Stepwise mutation of a nanobody directed at the signal recognition particle 19 kDa protein

A tryptophan in a short loop was the most distinctive residue of the site studied on the target, the signal recognition particle 19 kDa protein of Nitrososphaerota. It lay just past the end of a helix, and a second loop and a helix rich in charged residues completed the surface.

Target sequence: MIRRNGFVIWPIYFDRALSWGKGRRVPLRLSSRSPTVEKLSRAARMLGWQVEVEAAAHPRMGWRKTGRLIVKPDKPLSKQAVIKTLAKELLEQEKRTIK

Starting nanobody (VHH) sequence: QVQLVESGGGLVRTGGSLRLSCAASGSISDALVFKWYRQAPGLQREWIATIATNGNTYYASSVEGRFTGSRENEETVYLYLNNLEPEDTAVYYCEVLDPAIVESYWGQGTQVTVSS

Nothing was assayed, and all structures and effects on binding were model predictions. Residues were numbered sequentially along each chain, not by an antibody scheme. At each step, a script mutated the best design so far, termed the template.

In step 1, p.Asn54Ser shortened a CDR2 residue that rested against target Gly48. One would expect this variant to bind far more weakly than the template. No reliable complex was obtained, so the cause could not be read from contacts, and the mutation was discarded.

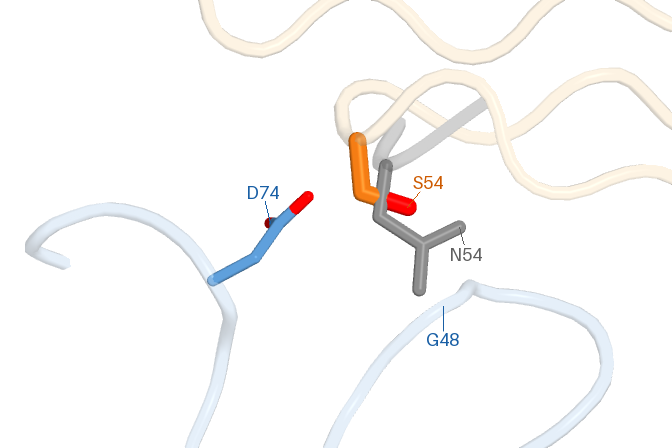
Binder p.Asn54Ser near target Gly48 and Asp74, with the old side chain in gray, the new one in orange and target residues in blue. Each close-up shows one of several predicted models, with close polar atoms joined by dashes; a bond that most other predictions lack is treated as absent in the text.

Step 2 introduced p.Thr53His/p.Tyr58Leu in CDR2. Thr53 had hydrogen-bonded to target Asp74 and the Leu47 backbone, while Tyr58 had lain against target Arg45 and Met46 and bonded to the Arg45 backbone. The binder bearing both mutations underperformed the template in the prediction. His53 kept the Asp74 bond and reached target Lys75 but lost the Leu47 bonds, and Leu58 retained only Met46. Either loss could have contributed.

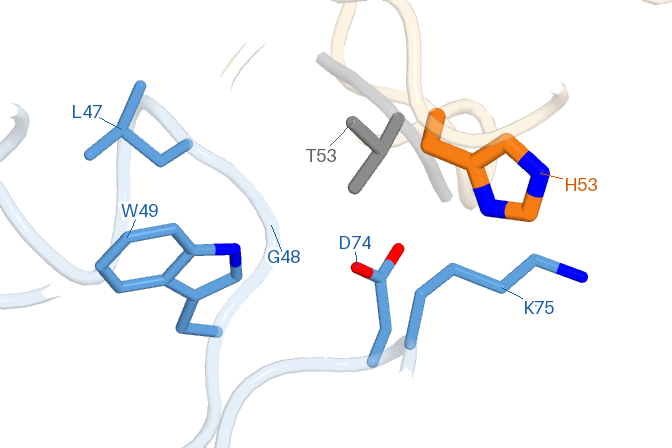
Binder p.Thr53His with target Leu47, Trp49, Asp74 and Lys75.

In step 3, p.Tyr58Phe removed the hydroxyl through which binder Tyr58 had bonded to the target Arg45 backbone. The mutation was predicted to leave the binder better able to bind, and it was carried forward. Phe58 still covered target Arg45 and Met46. The ring therefore seemed the useful part, whereas the hydrogen bond may not have repaid the cost of stripping water from the hydroxyl.

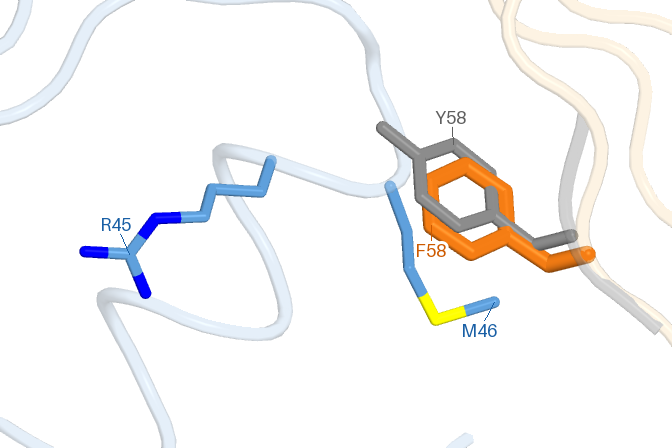
Binder p.Tyr58Phe beside target Arg45 and Met46.

Step 4 tested p.Lys35Tyr/p.Thr50Val. Lys35 in CDR1 had formed a salt bridge with target Glu89, close to the like-charged Arg96, and Thr50 in CDR2 had grazed target Met46 and Arg96. The computed annotation for the pair was strongly affinity-reducing. The variant could not be placed with confidence. Removal of the salt bridge was a plausible cause, but was not tested alone.

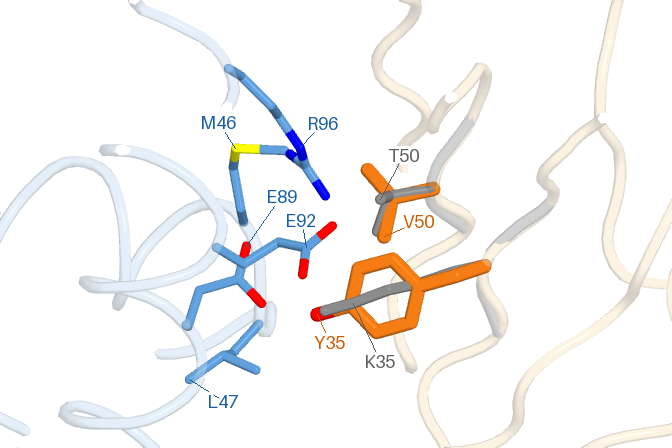
Binder p.Lys35Tyr/p.Thr50Val, laid onto the earlier design's pose, with target Met46, Glu89 and Arg96.

In step 5, p.Pro99Asn altered a CDR3 residue nestled against target Trp49, Leu77 and Thr85. One would expect much weaker binding from this variant than from the template. Its position on the target was uncertain, although a polar amide would plausibly be ill suited to this largely nonpolar patch.

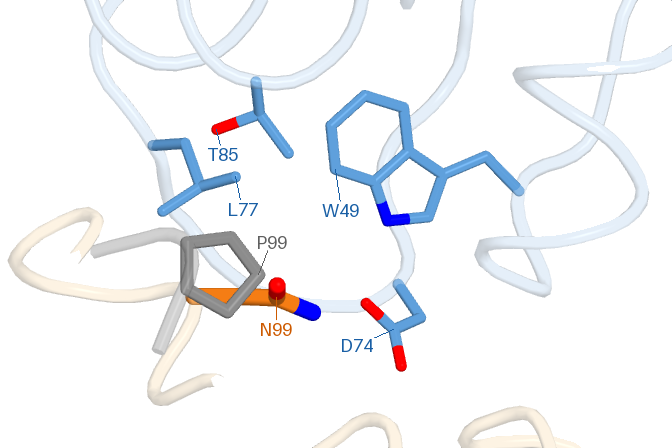
Binder p.Pro99Asn near target Trp49, Leu77 and Thr85.

Step 6, p.Thr53Leu, replaced the binder threonine that bonded to target Asp74 and the Leu47 backbone. The resulting binder was predicted to underperform the template. Leu53 leaned on target Trp49 and Asp74 without those hydrogen bonds, and contacts with target Lys88 and Glu92 were lost elsewhere. Hydrocarbon packing apparently could not substitute for a small hydroxyl-bearing side chain here.

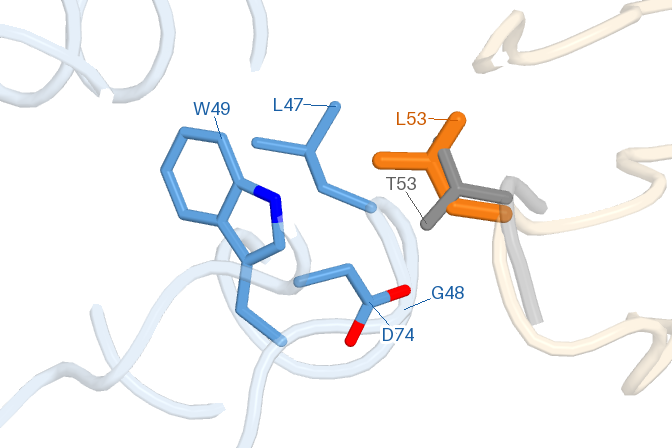
Binder p.Thr53Leu with target Leu47, Gly48, Trp49 and Asp74.

In step 7, p.Pro99Ala removed the CDR3 ring that had touched target Trp49, Leu77 and Thr85. As modelled, this left the binder better able to bind, and the variant became the template. Ala99 gave up that packing but made a backbone hydrogen bond to target Thr85, and the backbone of binder Asn54 gained one to target Asp74. Proline lacks a backbone NH and restricts loop geometry, so relief of either limitation may have helped.

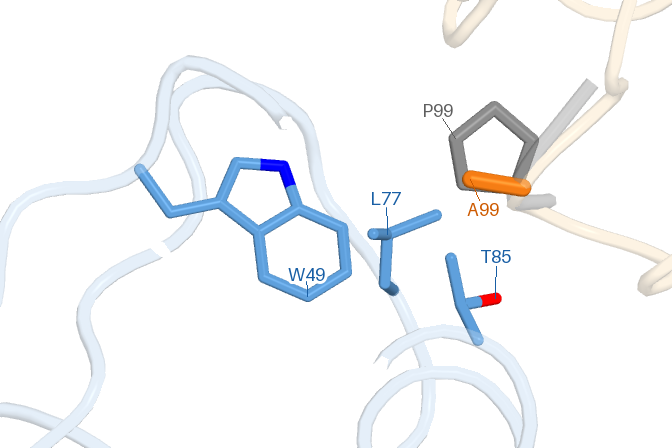
Binder p.Pro99Ala facing target Trp49, Leu77 and Thr85.

Step 8 tested p.Asp30Gln/p.Phe58Gln. Asp30 in CDR1 had only brushed target Lys75, whereas binder Phe58 had covered target Arg45 and Met46. The predicted annotation was affinity-reducing. Gln30 settled against Lys75, but Gln58 kept only Met46, and the bond between the backbones of binder Thr53 and target Leu47 disappeared. Loss of the aromatic ring was a likely, though unisolated, cause.

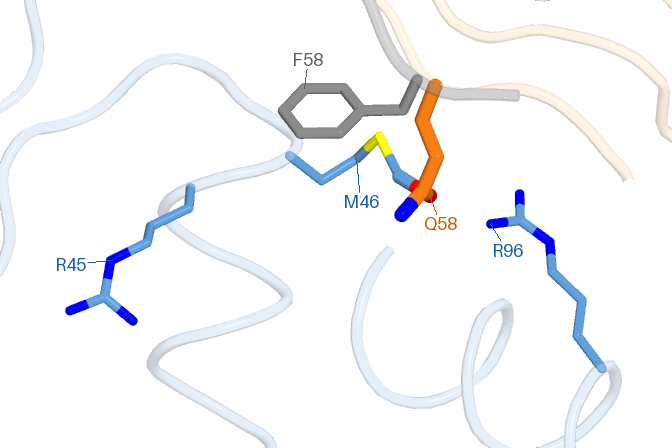
Binder p.Phe58Gln with target Arg45, Met46 and Arg96.

Step 9 introduced p.Asn54Lys/p.Val102Ala. Binder Asn54 had hydrogen-bonded to target Gly48 and Asp74, and Val102 in CDR3 had rested on target Ala81 and Lys84. One would expect the variant to bind about as tightly as the template, which was retained. Lys54 lay against Asp74, while Ala102 touched target Lys84 and Thr85 and bonded through its backbone to Lys88. Gains along this helix may have offset the loss of the bonds between binder Thr53 and target Leu47.

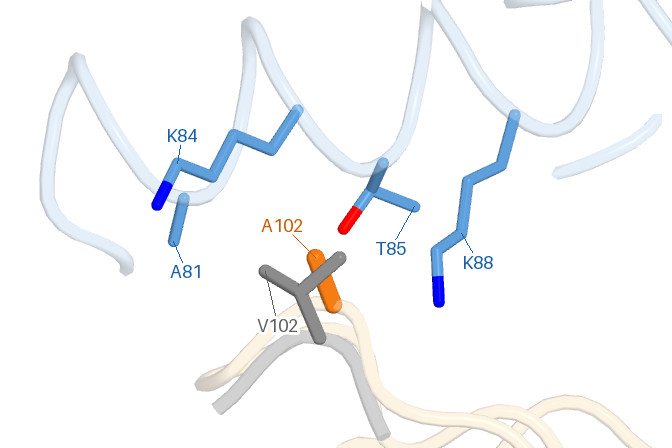
Binder p.Val102Ala beside target Ala81, Lys84, Thr85 and Lys88.

In step 10, p.Thr53Asn/p.Ala99Leu changed the CDR2 residue bonded to target Leu47 and Asp74 and the CDR3 residue bonded to target Thr85. The binder bearing this pair fell short of the template in predicted binding. Asn53 held Asp74 but not Leu47, and Leu99 exchanged the Thr85 bond for packing on target Trp49 and Leu77. The added packing seemingly did not cover the lost hydrogen bonds.

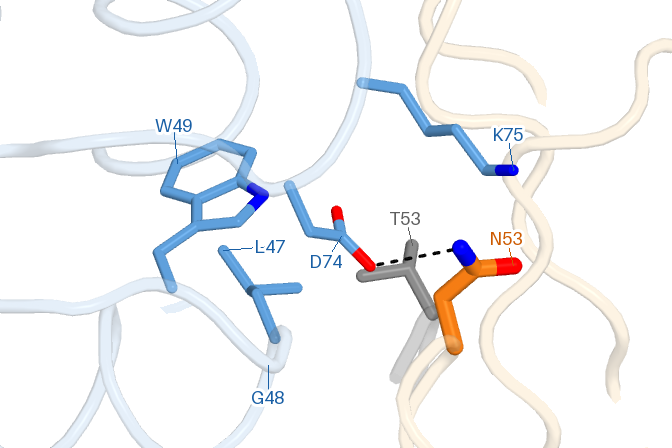
Binder p.Thr53Asn with target Leu47, Trp49, Asp74 and Lys75.

Step 11, p.Ser104Thr, added a methyl group to a CDR3 residue in marginal contact with target Lys88. It was expected to leave the binder about as able to bind as before, and was not adopted. Thr104 likewise only skimmed Lys88, as suited a position at the rim of the interface.

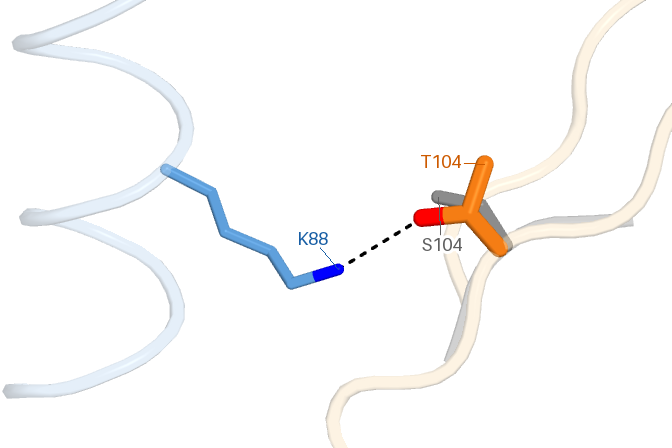
Binder p.Ser104Thr near target Lys88.

In step 12, p.Ala52Leu enlarged a CDR2 residue that sat against target Leu47. The computed annotation was strongly affinity-reducing. Leu52 still touched Leu47, but binder Val33 lost its packing on that residue and binder Thr53 lost its hydrogen bonds to it. The larger side chain probably wedged the binder away from the end of the target helix.

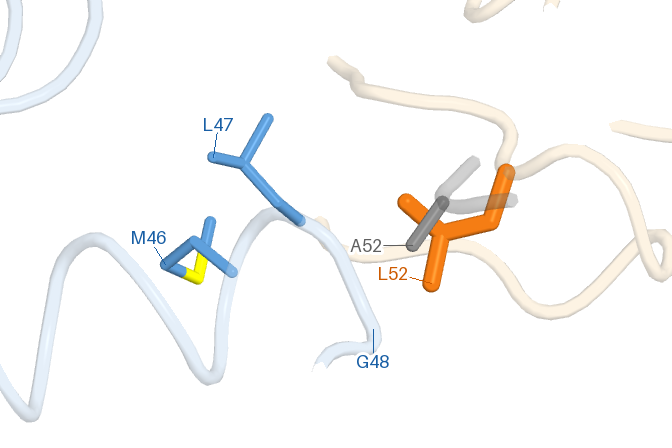
Binder p.Ala52Leu against target Met46, Leu47 and Gly48.

Step 13, p.Ala31Tyr, placed an aromatic ring at a CDR1 position that had touched target Lys75. One would expect this variant to bind far less tightly than the template. Tyr31 nevertheless hydrogen-bonded to target Trp49, Asp74 and Lys75 and reached Leu77. Meanwhile, backbone bonds from binder Thr53 to target Leu47 and from binder Ala99 to target Thr85 were lost, suggesting that the ring made its contacts by displacing the other two CDRs.

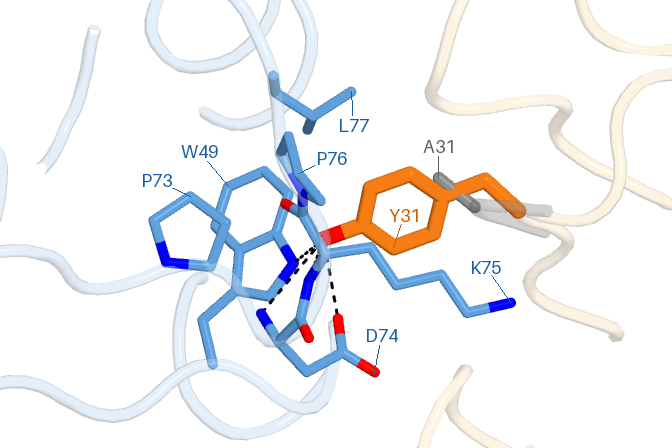
Binder p.Ala31Tyr among target Trp49, Asp74, Lys75 and Leu77.

Step 14 tested p.Asn54Gln/p.Phe58Val in CDR2, where Asn54 had engaged target Gly48 and Asp74 and Phe58 had covered target Arg45 and Met46. The binder bearing both greatly underperformed the template in the model. Gln54 kept Asp74 but left Gly48, Val58 scarcely reached the target, and binder Ala31 and Val33 lost their packing. The binder appeared to have shifted, though neither mutation could be blamed alone.

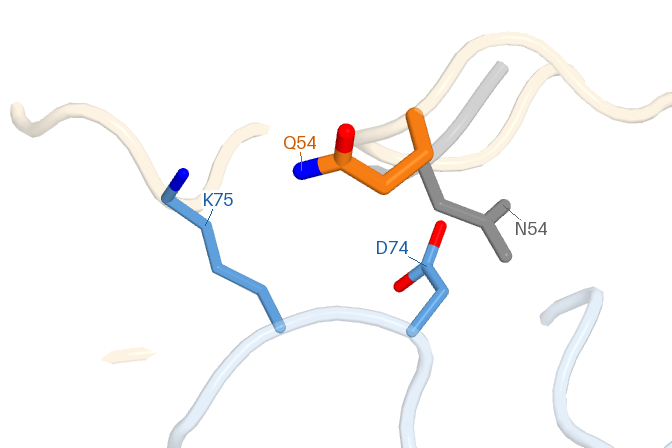
Binder p.Asn54Gln near target Asp74 and Lys75, with the old binder laid onto the new pose.

In step 15, p.Ala52Met/p.Val102Ile enlarged two binder residues, the first lying on target Leu47 and the second on target Ala81 and Lys84. The pair was predicted to leave the binder much less able to bind. No dependable pose emerged. Crowding at position 52 would agree with the leucine result, but a contribution from Ile102 could not be excluded.

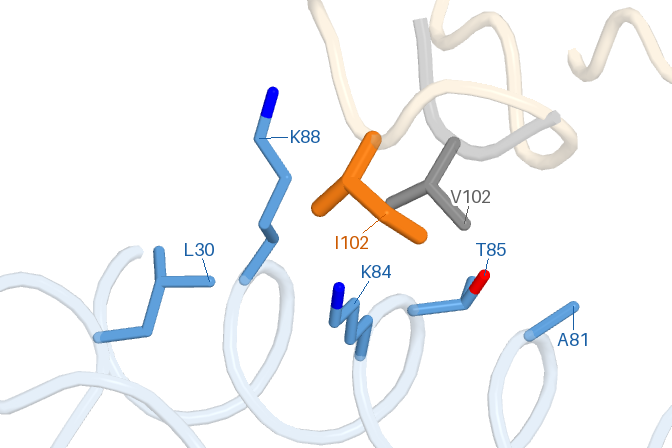
Binder p.Val102Ile with target Ala81, Lys84, Thr85 and Lys88.

Step 16 introduced p.Leu97Gly/p.Ala99Leu in CDR3. Leu97 had lightly touched target Leu47, Thr85 and Lys88, and the Ala99 backbone had bonded to Thr85. The predicted annotation was affinity-reducing. Gly97 made no persistent contact, while Leu99 spread over target Leu47, Trp49, Leu77 and Thr85 without the hydrogen bond. Bulk at position 99, a loop loosened by glycine, or both may have been responsible.

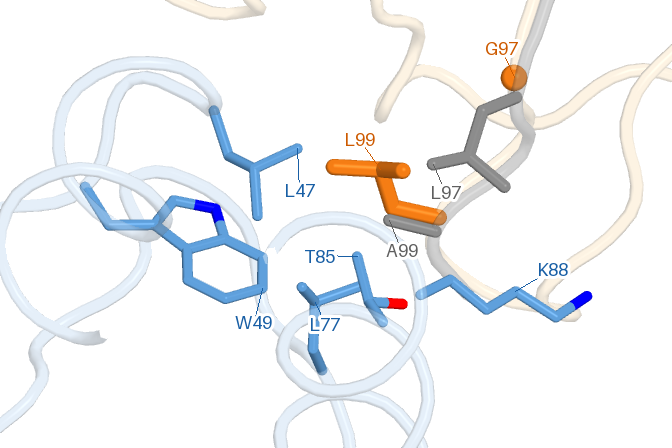
Binder p.Leu97Gly/p.Ala99Leu with target Leu47, Trp49, Leu77, Thr85 and Lys88.

In step 17, p.Asp30Ser/p.Ala52Gly altered a CDR1 residue that grazed target Lys75 and the CDR2 residue resting on target Leu47. One would expect this variant to bind more tightly than the template, which it replaced. Both new residues made only glancing contacts, but binder Ala31 now reached target Leu77, and target Trp49 gained a hydrogen bond with binder Thr53 and packing from binder Ala99. Removing the methyl at position 52 may have allowed a closer approach, although the two mutations were not separated.

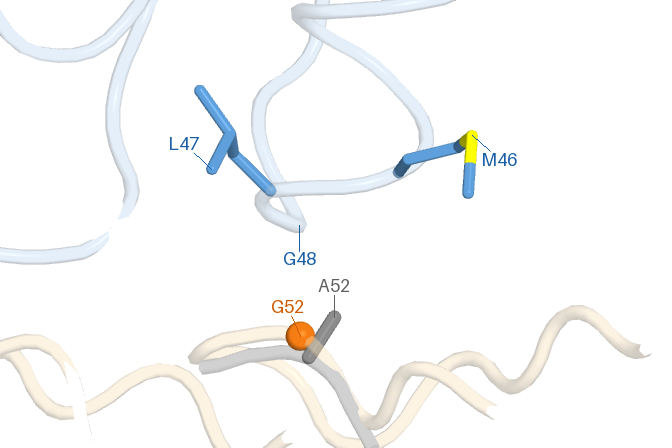
Binder p.Ala52Gly beside target Met46, Leu47 and Gly48.

Step 18, p.Phe58Tyr/p.Ala99Pro, restored two starting residues of the binder. Phe58 had lain on target Arg45 and Met46, and Ala99 by then touched target Trp49, Leu77 and Thr85. The binder bearing both reversions was computed to perform far below the template. Tyr58 regained its bond to the Arg45 backbone, but Pro99 missed Thr85, and CDR2 lost a bond to Trp49 and the Asn54 bond to target Asp74. This agreed with the earlier single mutations and suggested that the original residues hindered the closer fit.

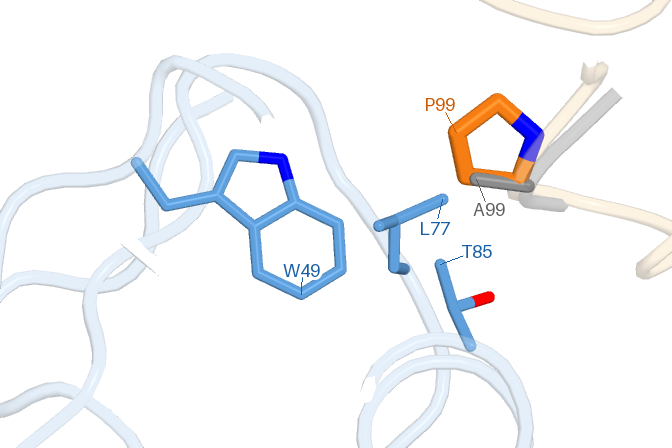
Binder p.Ala99Pro facing target Trp49, Leu77 and Thr85.

In step 19, p.Gly52Ser added a small polar side chain where the binder had just skimmed target Met46, Leu47 and Gly48. It was expected to leave the binder less able to bind, and was rejected. Ser52 bonded to the Met46 backbone and touched Leu47, but binder Ala31, Thr50 and Thr53 lost contacts with target Leu77, Met46 and Trp49, respectively. Even serine apparently acted as a spacer, which supported a role for glycine in step 17.

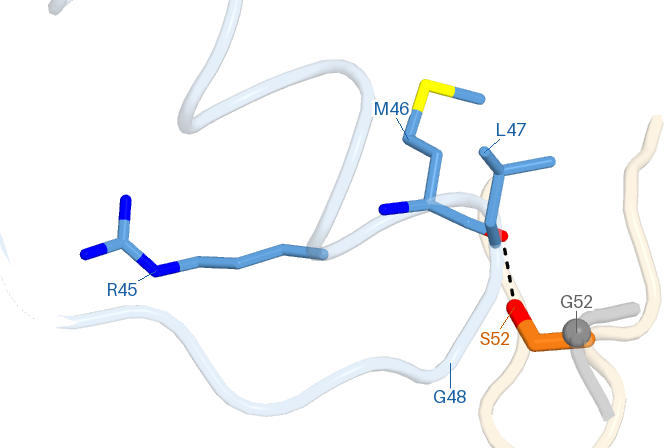
Binder p.Gly52Ser with target Arg45, Met46, Leu47 and Gly48.

The best design overall was that of step 17, which carried p.Asp30Ser/p.Ala52Gly/p.Tyr58Phe/p.Pro99Ala. It was predicted to bind far better than the starting nanobody, and its interface was modelled with confidence.

Final sequence: QVQLVESGGGLVRTGGSLRLSCAASGSISSALVFKWYRQAPGLQREWIATIGTNGNTFYASSVEGRFTGSRENEETVYLYLNNLEPEDTAVYYCEVLDAAIVESYWGQGTQVTVSS

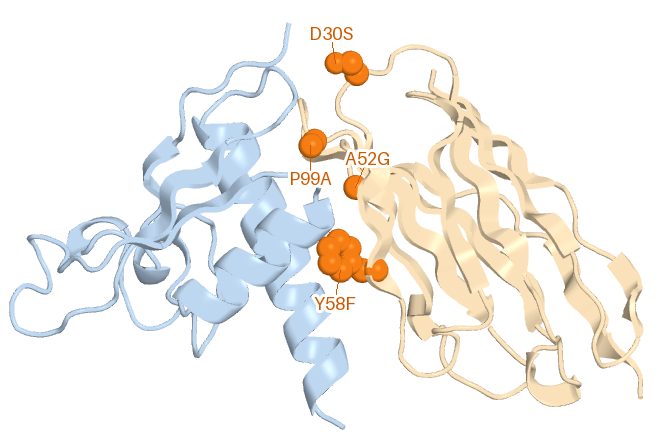
The whole final complex, with the target in pale blue, the binder in pale orange and side chains that differ from the start as orange spheres.

Taken together, the predictions favored a binder seated closely on the target segment from Arg45 to Trp49. In CDR2, they favored glycine at position 52 to leave room, threonine at 53 to hydrogen-bond with target Trp49, Asp74 and the Leu47 backbone, and phenylalanine at 58 to cover target Arg45 and Met46. Asparagine suited position 54, although lysine was tolerated alongside p.Val102Ala. Alanine was preferred at binder positions 31 and 99, which both met target Leu77.

Around this core, binder Lys35 paired with target Glu89, and framework Glu74 with target Lys75. Binder Val33 lay on target Leu47, framework Trp47 on target Met46 and Arg96, and binder Val102 on the charged helix, but none of these positions was varied alone. The predictions disfavored bulk at binder positions 31 and 52, proline or larger side chains at 99, every tested replacement of Thr53, and every variant lacking a ring at 58. New side-chain contacts generally did not improve predicted binding when they came at the expense of backbone hydrogen bonds and the close fit of neighboring loops.